The target is a MerR family transcriptional regulator from Staphylococcus, possibly a single domain of it.

Target sequence: MSHYSTGELANMFGLSKRTIQYYDHQQLLKPAYTDDNQYRMYTEREVEQLHLILVMKSLGLSLKEIKQMLSADGTLQTVRTLLTRKVAETESEIRQQQQRLKQMKQMQQMILDSSRAPVKNLSDIEDAMKQKPQHQRLMKQMLWMGTTATLFEVIGVGLSWKYR

Starting nanobody, numbered sequentially along the chain: QVQLQESGGGLVQAGGSLRLSCAASGSTGRIFAAGWYRQAPGKEREQVAGININDETNYADSVKGRFTISRDNDTVYLQMNSLKPEDTAVYYCAAIIISAGSLFSFKRYWGQGTQVTVSS

Computed backbone of the complex, before any changes:
């Protein structure tokens, strides 16, 4: 015999009473009944429906789309159509992020073997990216063959990257 | 097997600040919604703040402007500023956790509580 007031339902899901009342007004989440004191009352069925609404919101569906999926006029075809669109949108966002990641990795690779100097501005990053890989490979071979801490400390190979 | 553990309580002078944390252990699920509740001796437990997976928040009128609820992946925080003697209570974290295997199966958990005492 579980029933909840508007406030109790709102508190359960971190929402305001105003939000629950708005969902009622928009016919997205109707109370199960009104008690003798005119208070809106919700049951476990409404708790499950609110949970579903919030899950779909977290997946990026609008309240209009969620209402369409949950309405009496909603069909499995309506749900399929909305989900197909959201999948396509999500795949497009993933491709954009993958392209951004690829660009970050390219920048990372161009800098990785070049400098230990602190970055003070964007031009320091740009300068590190322009450095020729052949120079860095040769420098590494010379330093590896030398392998003494004294050579590294005296020459300060990393200091040349601070200012180009 | 899921346990919520509060931390950050203690004794503080009026006007001071505390930051409470609530972490879930023993869970492979994620926090779907969470709240901070308090209970003073002889009083009913009341919600002071709530937050959900959509980062929607709610506050009791008595703490608005002074308390801020926030979250990261598996931890919920309550920043309490401008504390008053009336804020003295045991503070409880509650959370709805959805399991990794089921988006629509959820359970609400409660922490053990942490004492907050505000001296005048």
């Amino acid at each position: 015999m579980s029933h909840y007031s508007t406030g109790e339902l709102a508190n359960m899901f971190g929402l305001s009473k105003r939000t629950i009342q708005y969902y009622d007004h928009q016919q997205l989440l109707k109370p199960a009944y009104t008690d003798d004191n005119q208070y809106r009352m919700y049951t476990e069925r409404e708790v499950e429906q609110l949970h579903l609404i919030l899950v779909m919101k977290s997946l990026g569906l609008s309240l209009k789309e969620i209402k369409q999926m949950l309405s009496a006029d909603g069909t499995l075809q309506t749900v399929r159509t909305l989900l197909t669109r959201k999948v396509a949108e999500t795949e497009s966002e993933i491709r954009q992020q993958q392209q951004r990641l690829k660009q970050m990795k390219q920048m990372q690779q161009m800098i990785l073997d070049s400098s230990r100097a602190p970055v003070k501005n964007l031009s320091d990053i740009e300068d590190a990216m322009k450095q020729k890989p052949q120079h860095q490979r040769l420098m590494k071979q010379m330093l590896w063959m030398g392998t003494t801490a004294t050579l590294f400390e005296v020459i300060g190979v990393g200091l040349s990257w601070k200012y180009r | 097997q899921v346990q919520l553990q509060e931390s950050g309580g203690g004794l503080v002078q009026a006007g001071g600040s505390l930051r409470l944390s609530c972490a879930a252990s023993g869970s492979t699920g994620r926090i779907f919604a969470a709240g901070w509740y308090r209970q003073a001796p002889g009083k009913e437990r009341e919600q002071v703040a709530g937050i959900n997976i959509n980062d929607e928040t709610n506050y009791a009128d008595s703490v608005k402007g002074r308390f801020t609820i926030s979250r990261d992946n598996d931890t919920v925080y309550l920043q309490m500023n401008s504390l008053k003697p009336e804020d003295t209570a045991v503070y409880y974290c509650a959370a709805i956790i959805i399991s990794a295997g089921s988006l629509f199966s959820f359970k609400r958990y409660w922490g053990q509580g942490t004492q907050v005492t505000v001296s005048s």

All structures and binding outcomes here are computed predictions, with no affinity measurements behind them.

The first mutant carries I53V in CDR2, and predicted binding is essentially unchanged. The binder's Ile53 only grazes target Leu54 and Ser58, while the shorter valine rests against Ser58. So marginal a contact seems to tolerate the loss of a methylene group. The starting design remains the reference.

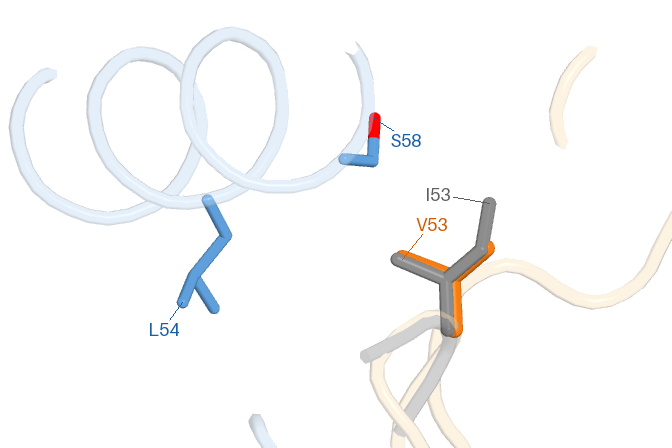
I53V beside target Leu54 and Ser58, with the old side chain in gray, the new one in orange and target residues in blue. These views use one predicted model apiece and draw its polar contacts as dashes; some don't hold up in repeat predictions, and the text doesn't count them.

With F104L and R108Y together in CDR3, predicted binding is improved. Phe104 lies against target Leu52, whereas leucine only brushes His51 and Leu52. Tyr108 keeps the arginine's contact with target Met12, and an aromatic ring plausibly suits that nonpolar side chain better. The binder's Asn58 also gains hydrogen bonds to the backbone of target Gly14 and Leu15. Neither mutation can be credited alone, and both are carried into the new reference.

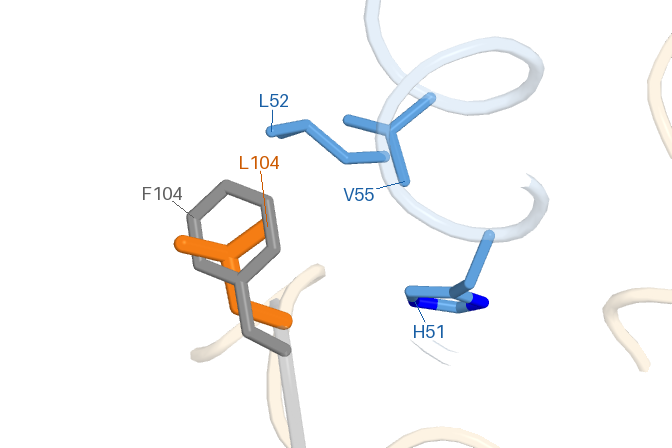
F104L with target His51, Leu52 and Val55.

Combining I53M in CDR2 with L103I in CDR3 leaves predicted binding sharply reduced. In the reference, Ile53 makes only light contact, but Leu103 hydrogen-bonds through its backbone to target His51 and lays its side chain against Val55. The mutant cannot be placed reliably on the target. Isoleucine's branch next to the backbone may disturb this arrangement, although the longer methionine could also be responsible.

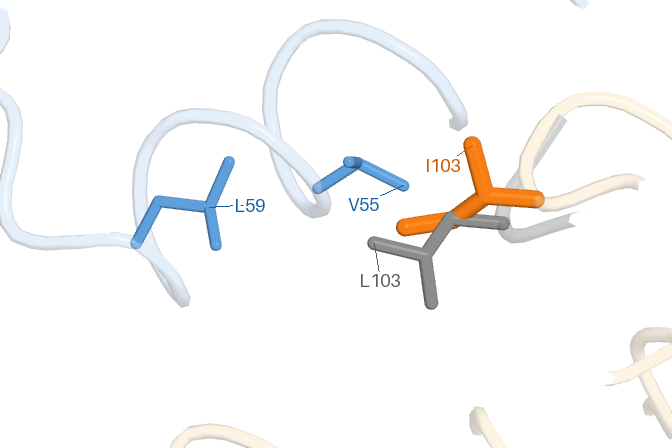
L103I near target Val55 and Leu59.

The CDR3 pair L104F and Y108D also gives greatly reduced predicted binding. No dependable complex emerges to compare with Leu104's light touch on target His51 and Leu52, or Tyr108's contact with Met12. Since the starting design accommodates Phe104, suspicion falls on Asp108, whose short, charged side chain offers little to a methionine.

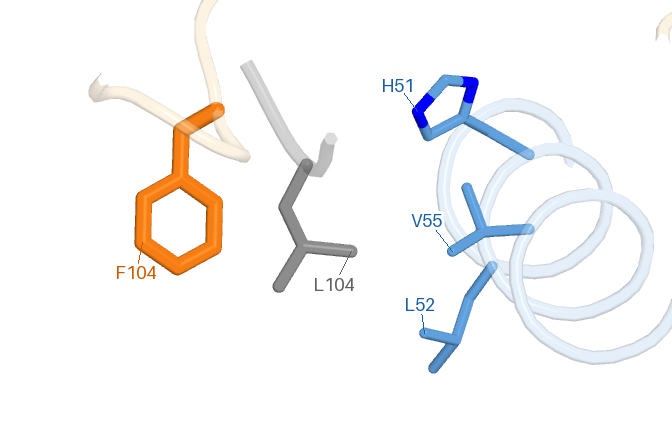
L104F laid onto the earlier design's pose, with target His51, Leu52 and Val55.

For G29V in CDR1 with L103P in CDR3, predicted binding is reduced. Position 29 has no consistent target contact as either residue. Pro103 loses both the backbone hydrogen bond to target His51 and the contact with Val55. Proline lacks an amide hydrogen and restricts loop shape, making it the likelier cause, though the valine is not tested separately.

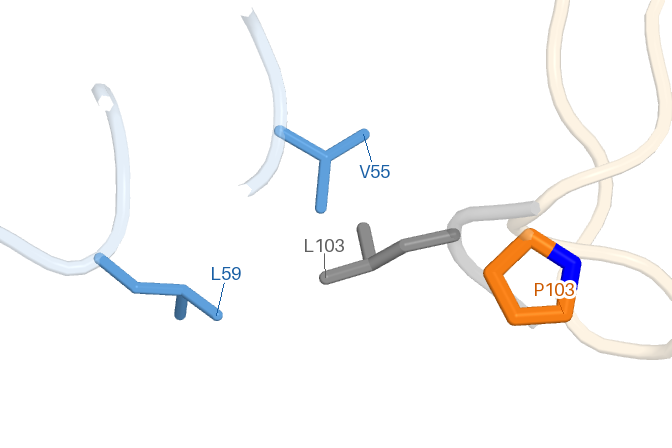
L103P near target Val55 and Leu59.

Predicted binding is much reduced by N54D in CDR2 together with F106Y in CDR3. The binder's Asn54 hydrogen-bonds to the backbone of target Leu54 and Ser58 and lies against Lys57 and Ser58, while Phe106 sits on Val47 and His51. The mutant's binding mode is unresolved. Aspartate could place a negative charge near backbone carbonyls, or tyrosine's hydroxyl could crowd a close fit.

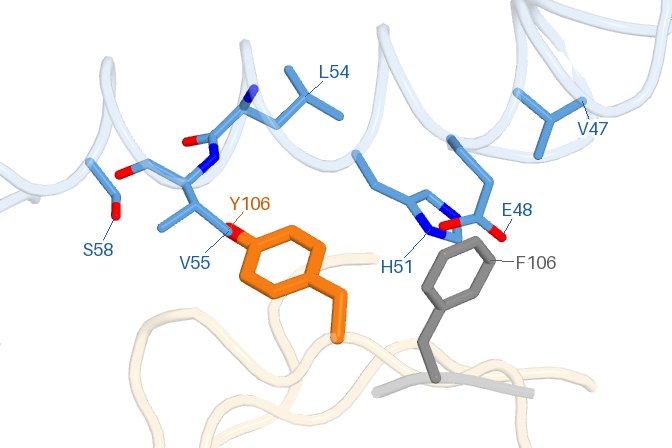
F106Y with target Val47, Glu48, His51 and nearby helix residues.

N54L on its own leaves predicted binding about the same. Leucine retains contact with target Lys57 and Ser58 but gives up the asparagine's hydrogen bonds. Bonds from binder Gln47 to the backbone of target Asn11, and from binder Asn58 to that of Gly14, also disappear. Nonpolar packing may offset these losses, and the hydrogen bonds at position 54 appear dispensable. The reference keeps Asn54.

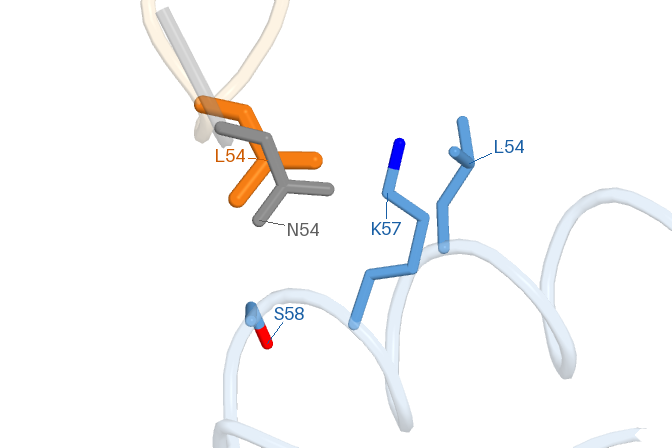
N54L beside target Leu54, Lys57 and Ser58.

When F106L and Y108G are combined in CDR3, predicted binding is strongly reduced. The mutations remove the ring that meets target Val47 and His51 and the side chain that covers Met12, and no trustworthy placement is found. The loss of so much packing surface is a reasonable explanation, perhaps compounded by glycine's flexibility.

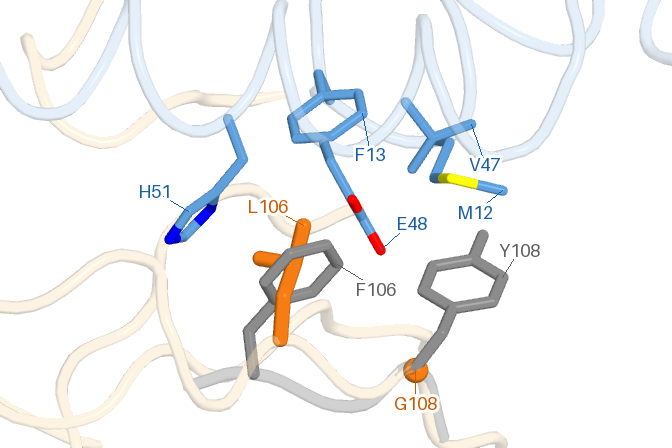
F106L and Y108G laid onto the earlier design's pose, with target Met12, Phe13, Val47, Glu48 and His51.

The single CDR1 mutation R30G brings improved predicted binding. Neither arginine nor glycine engages the target consistently, so the contacts do not explain the gain. An indirect effect on the loop that carries binder Phe32 is conceivable. Gly30 joins Leu104 and Tyr108 in the reference.

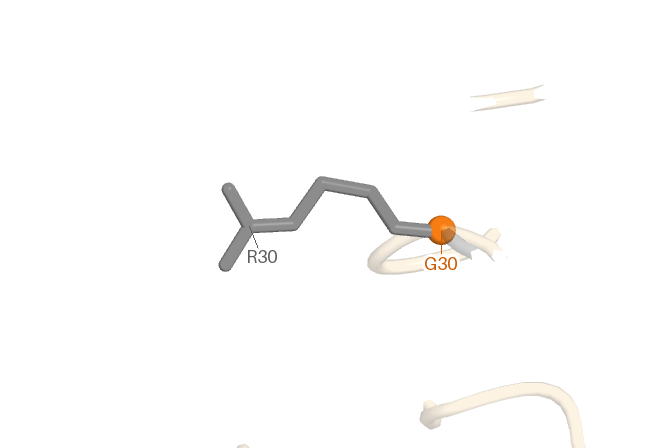
R30G, with no target residue close enough to be drawn.

With N52G in CDR2, predicted binding is drastically reduced. The binder's Asn52 forms a hydrogen bond to the backbone of target Phe13, and the glycine mutant has no well-defined bound position. This mutation is made alone, so the loss belongs to this site. The asparagine's amide probably anchors CDR2 to the target, and may also help hold the loop in shape.

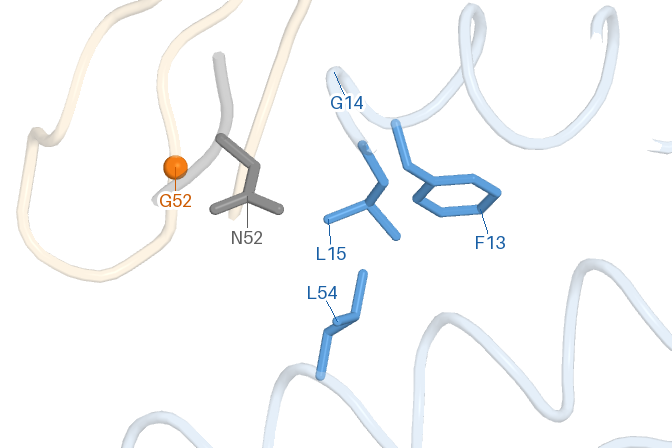
N52G with target Phe13, Gly14, Leu15 and Leu54.

N54L returns alongside G101S in CDR3, and predicted binding is improved. Leucine again gives up the hydrogen bonds while staying against target Lys57 and Ser58, and position 101 makes no lasting contact before or after. Binder Glu56 loses its salt bridge to target Lys57, and both it and binder Asn58 lose contact with Leu15. These changes do not account for a gain. N54L was neutral in the earlier background, so Ser101 may help by restraining CDR3, but its effect is not isolated. Both mutations enter the reference.

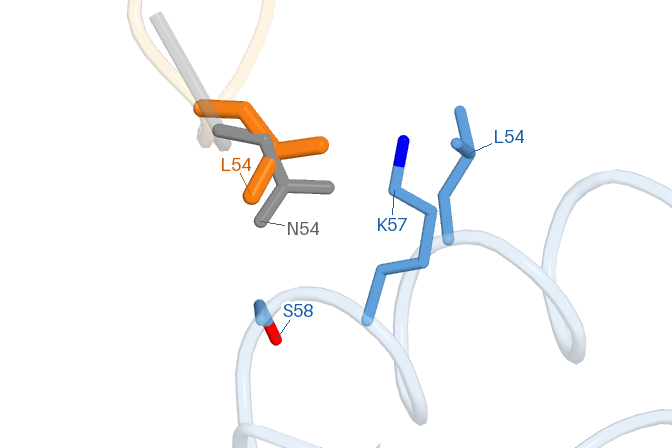
N54L with target Leu54, Lys57 and Ser58.

Pairing F32Y in CDR1 with F106I in CDR3 results in heavily reduced predicted binding. In the reference, Phe32 nestles among target Phe13, His51, Leu54 and Val55, and Phe106 spans Val47, Glu48 and His51. The mutant yields no credible complex. A hydroxyl may be costly in the largely nonpolar site around position 32, and isoleucine cannot reproduce a broad, flat ring at 106.

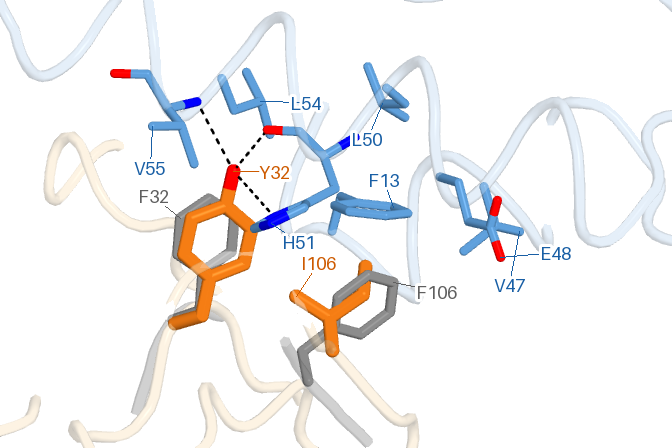
F32Y and F106I among target Phe13, Val47, Glu48, His51, Leu54 and Val55.

Under L54F in CDR2 and I98V in CDR3, predicted binding is effectively unchanged. The binder's Phe54 keeps the contacts with target Lys57 and Ser58 and also reaches target Leu54. Val98 skims target His51, where isoleucine has no regular contact, but binder Asn58 loses its hydrogen bond to the Gly14 backbone. Small gains and losses may cancel, and neither mutation is kept.

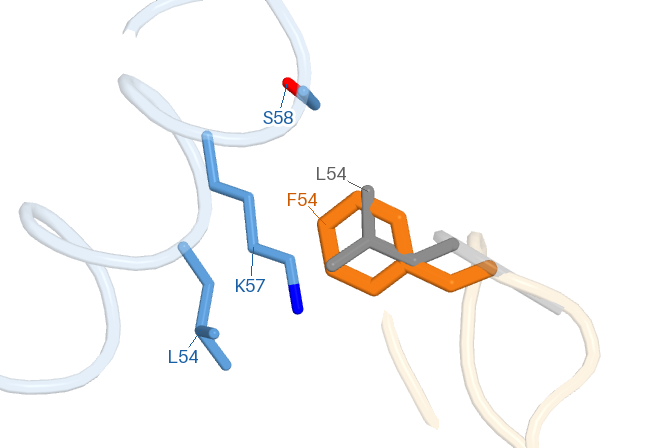
L54F beside target Leu54, Lys57 and Ser58.

F32Y combined with G50R in CDR2 leaves predicted binding severely reduced, with no reliable model of the complex. The hydroxyl again alters the ring that sits among target Phe13, His51, Leu54 and Val55. Gly50 just reaches target Gly14, so there may be little room for arginine. Both mutants containing Tyr32 fare poorly, but each carries another plausible cause.

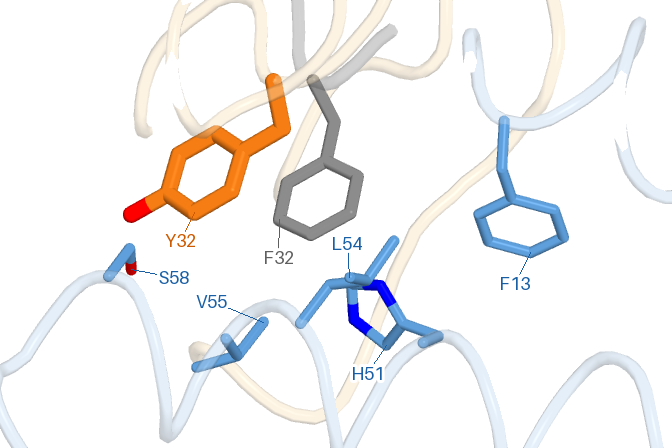
F32Y with target Phe13, His51, Leu54, Val55 and Ser58.

For N52S in CDR2 with F106I in CDR3, predicted binding is markedly reduced. Ser52 touches target Leu15 but lacks the hydrogen bond to the Phe13 backbone. Ile106 still meets target Val47 and His51 but not Glu48. Binder Ile53 settles against target Leu54 and Ser58, while binder Leu103 and Leu104 both lose Val55. As with glycine, the missing Asn52 bond probably matters, though the isoleucine may share the responsibility.

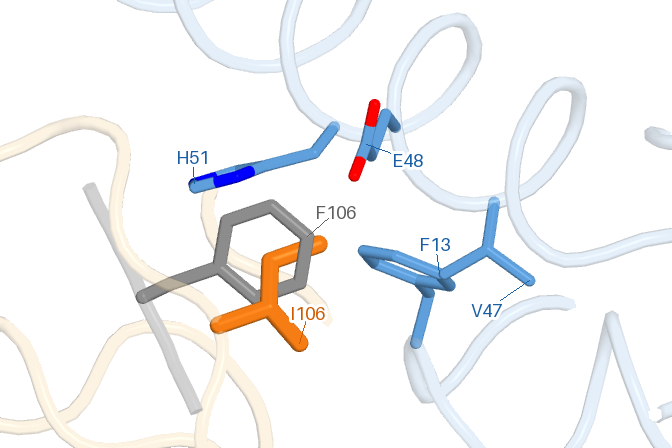
F106I with target Phe13, Val47, Glu48 and His51.

The best design overall is the reference carrying R30G, N54L, G101S, F104L and R108Y. Its predicted binding is greatly improved over the start, and its interface is modelled with moderate confidence.

Final sequence: QVQLQESGGGLVQAGGSLRLSCAASGSTGGIFAAGWYRQAPGKEREQVAGINILDETNYADSVKGRFTISRDNDTVYLQMNSLKPEDTAVYYCAAIIISASSLLSFKYYWGQGTQVTVSS

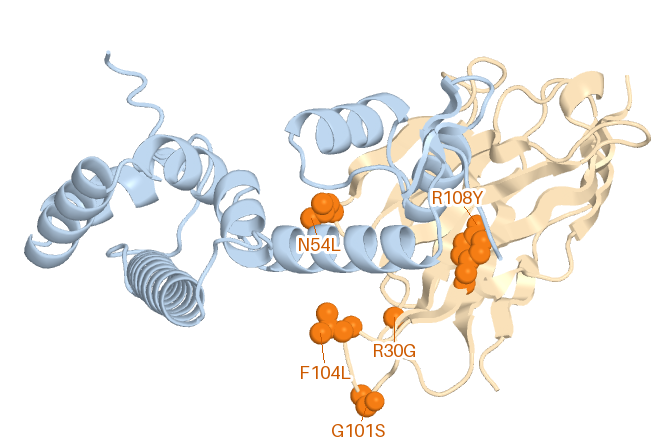
The whole final complex, with the target in pale blue, the binder in pale orange and side chains that differ from the start as orange spheres.

The predictions favor a binder that covers the target's largely nonpolar helical surface and hydrogen-bonds to the neighbouring backbone. Binder Phe32 sits among target Phe13, His51, Leu54 and Val55, with binder Ala33 and Ile96 also enclosing Phe13. In CDR3, the favored arrangement has Phe106 across target Val47, Glu48 and His51, Tyr108 on Met12, and Leu103 and Leu104 against Val55, with the Leu103 backbone bonded to His51. Binder Asn52 is the best-supported polar anchor, holding the target's Phe13 backbone. Binder Gln47 and Asn58, neither of which is mutated, bond to the backbone of target Asn11 and Gly14.

The edge of the interface appears more permissive. Binder position 53 accepts isoleucine or valine, position 54 accommodates asparagine, leucine or phenylalanine, and the salt bridge to target Lys57 seems expendable. Positions without direct contact deserve attention too, since Gly30 improves predicted binding and Ser101 accompanies a further gain.

The predictions argue most directly against removing the side chain of Asn52. They also disfavor replacing Phe32, Leu103 or Phe106, placing aspartate or glycine at 108, and introducing Arg50, Ser52, Met53 or Asp54. Those warnings all come from double mutants, so the cost of each mutation alone remains uncertain.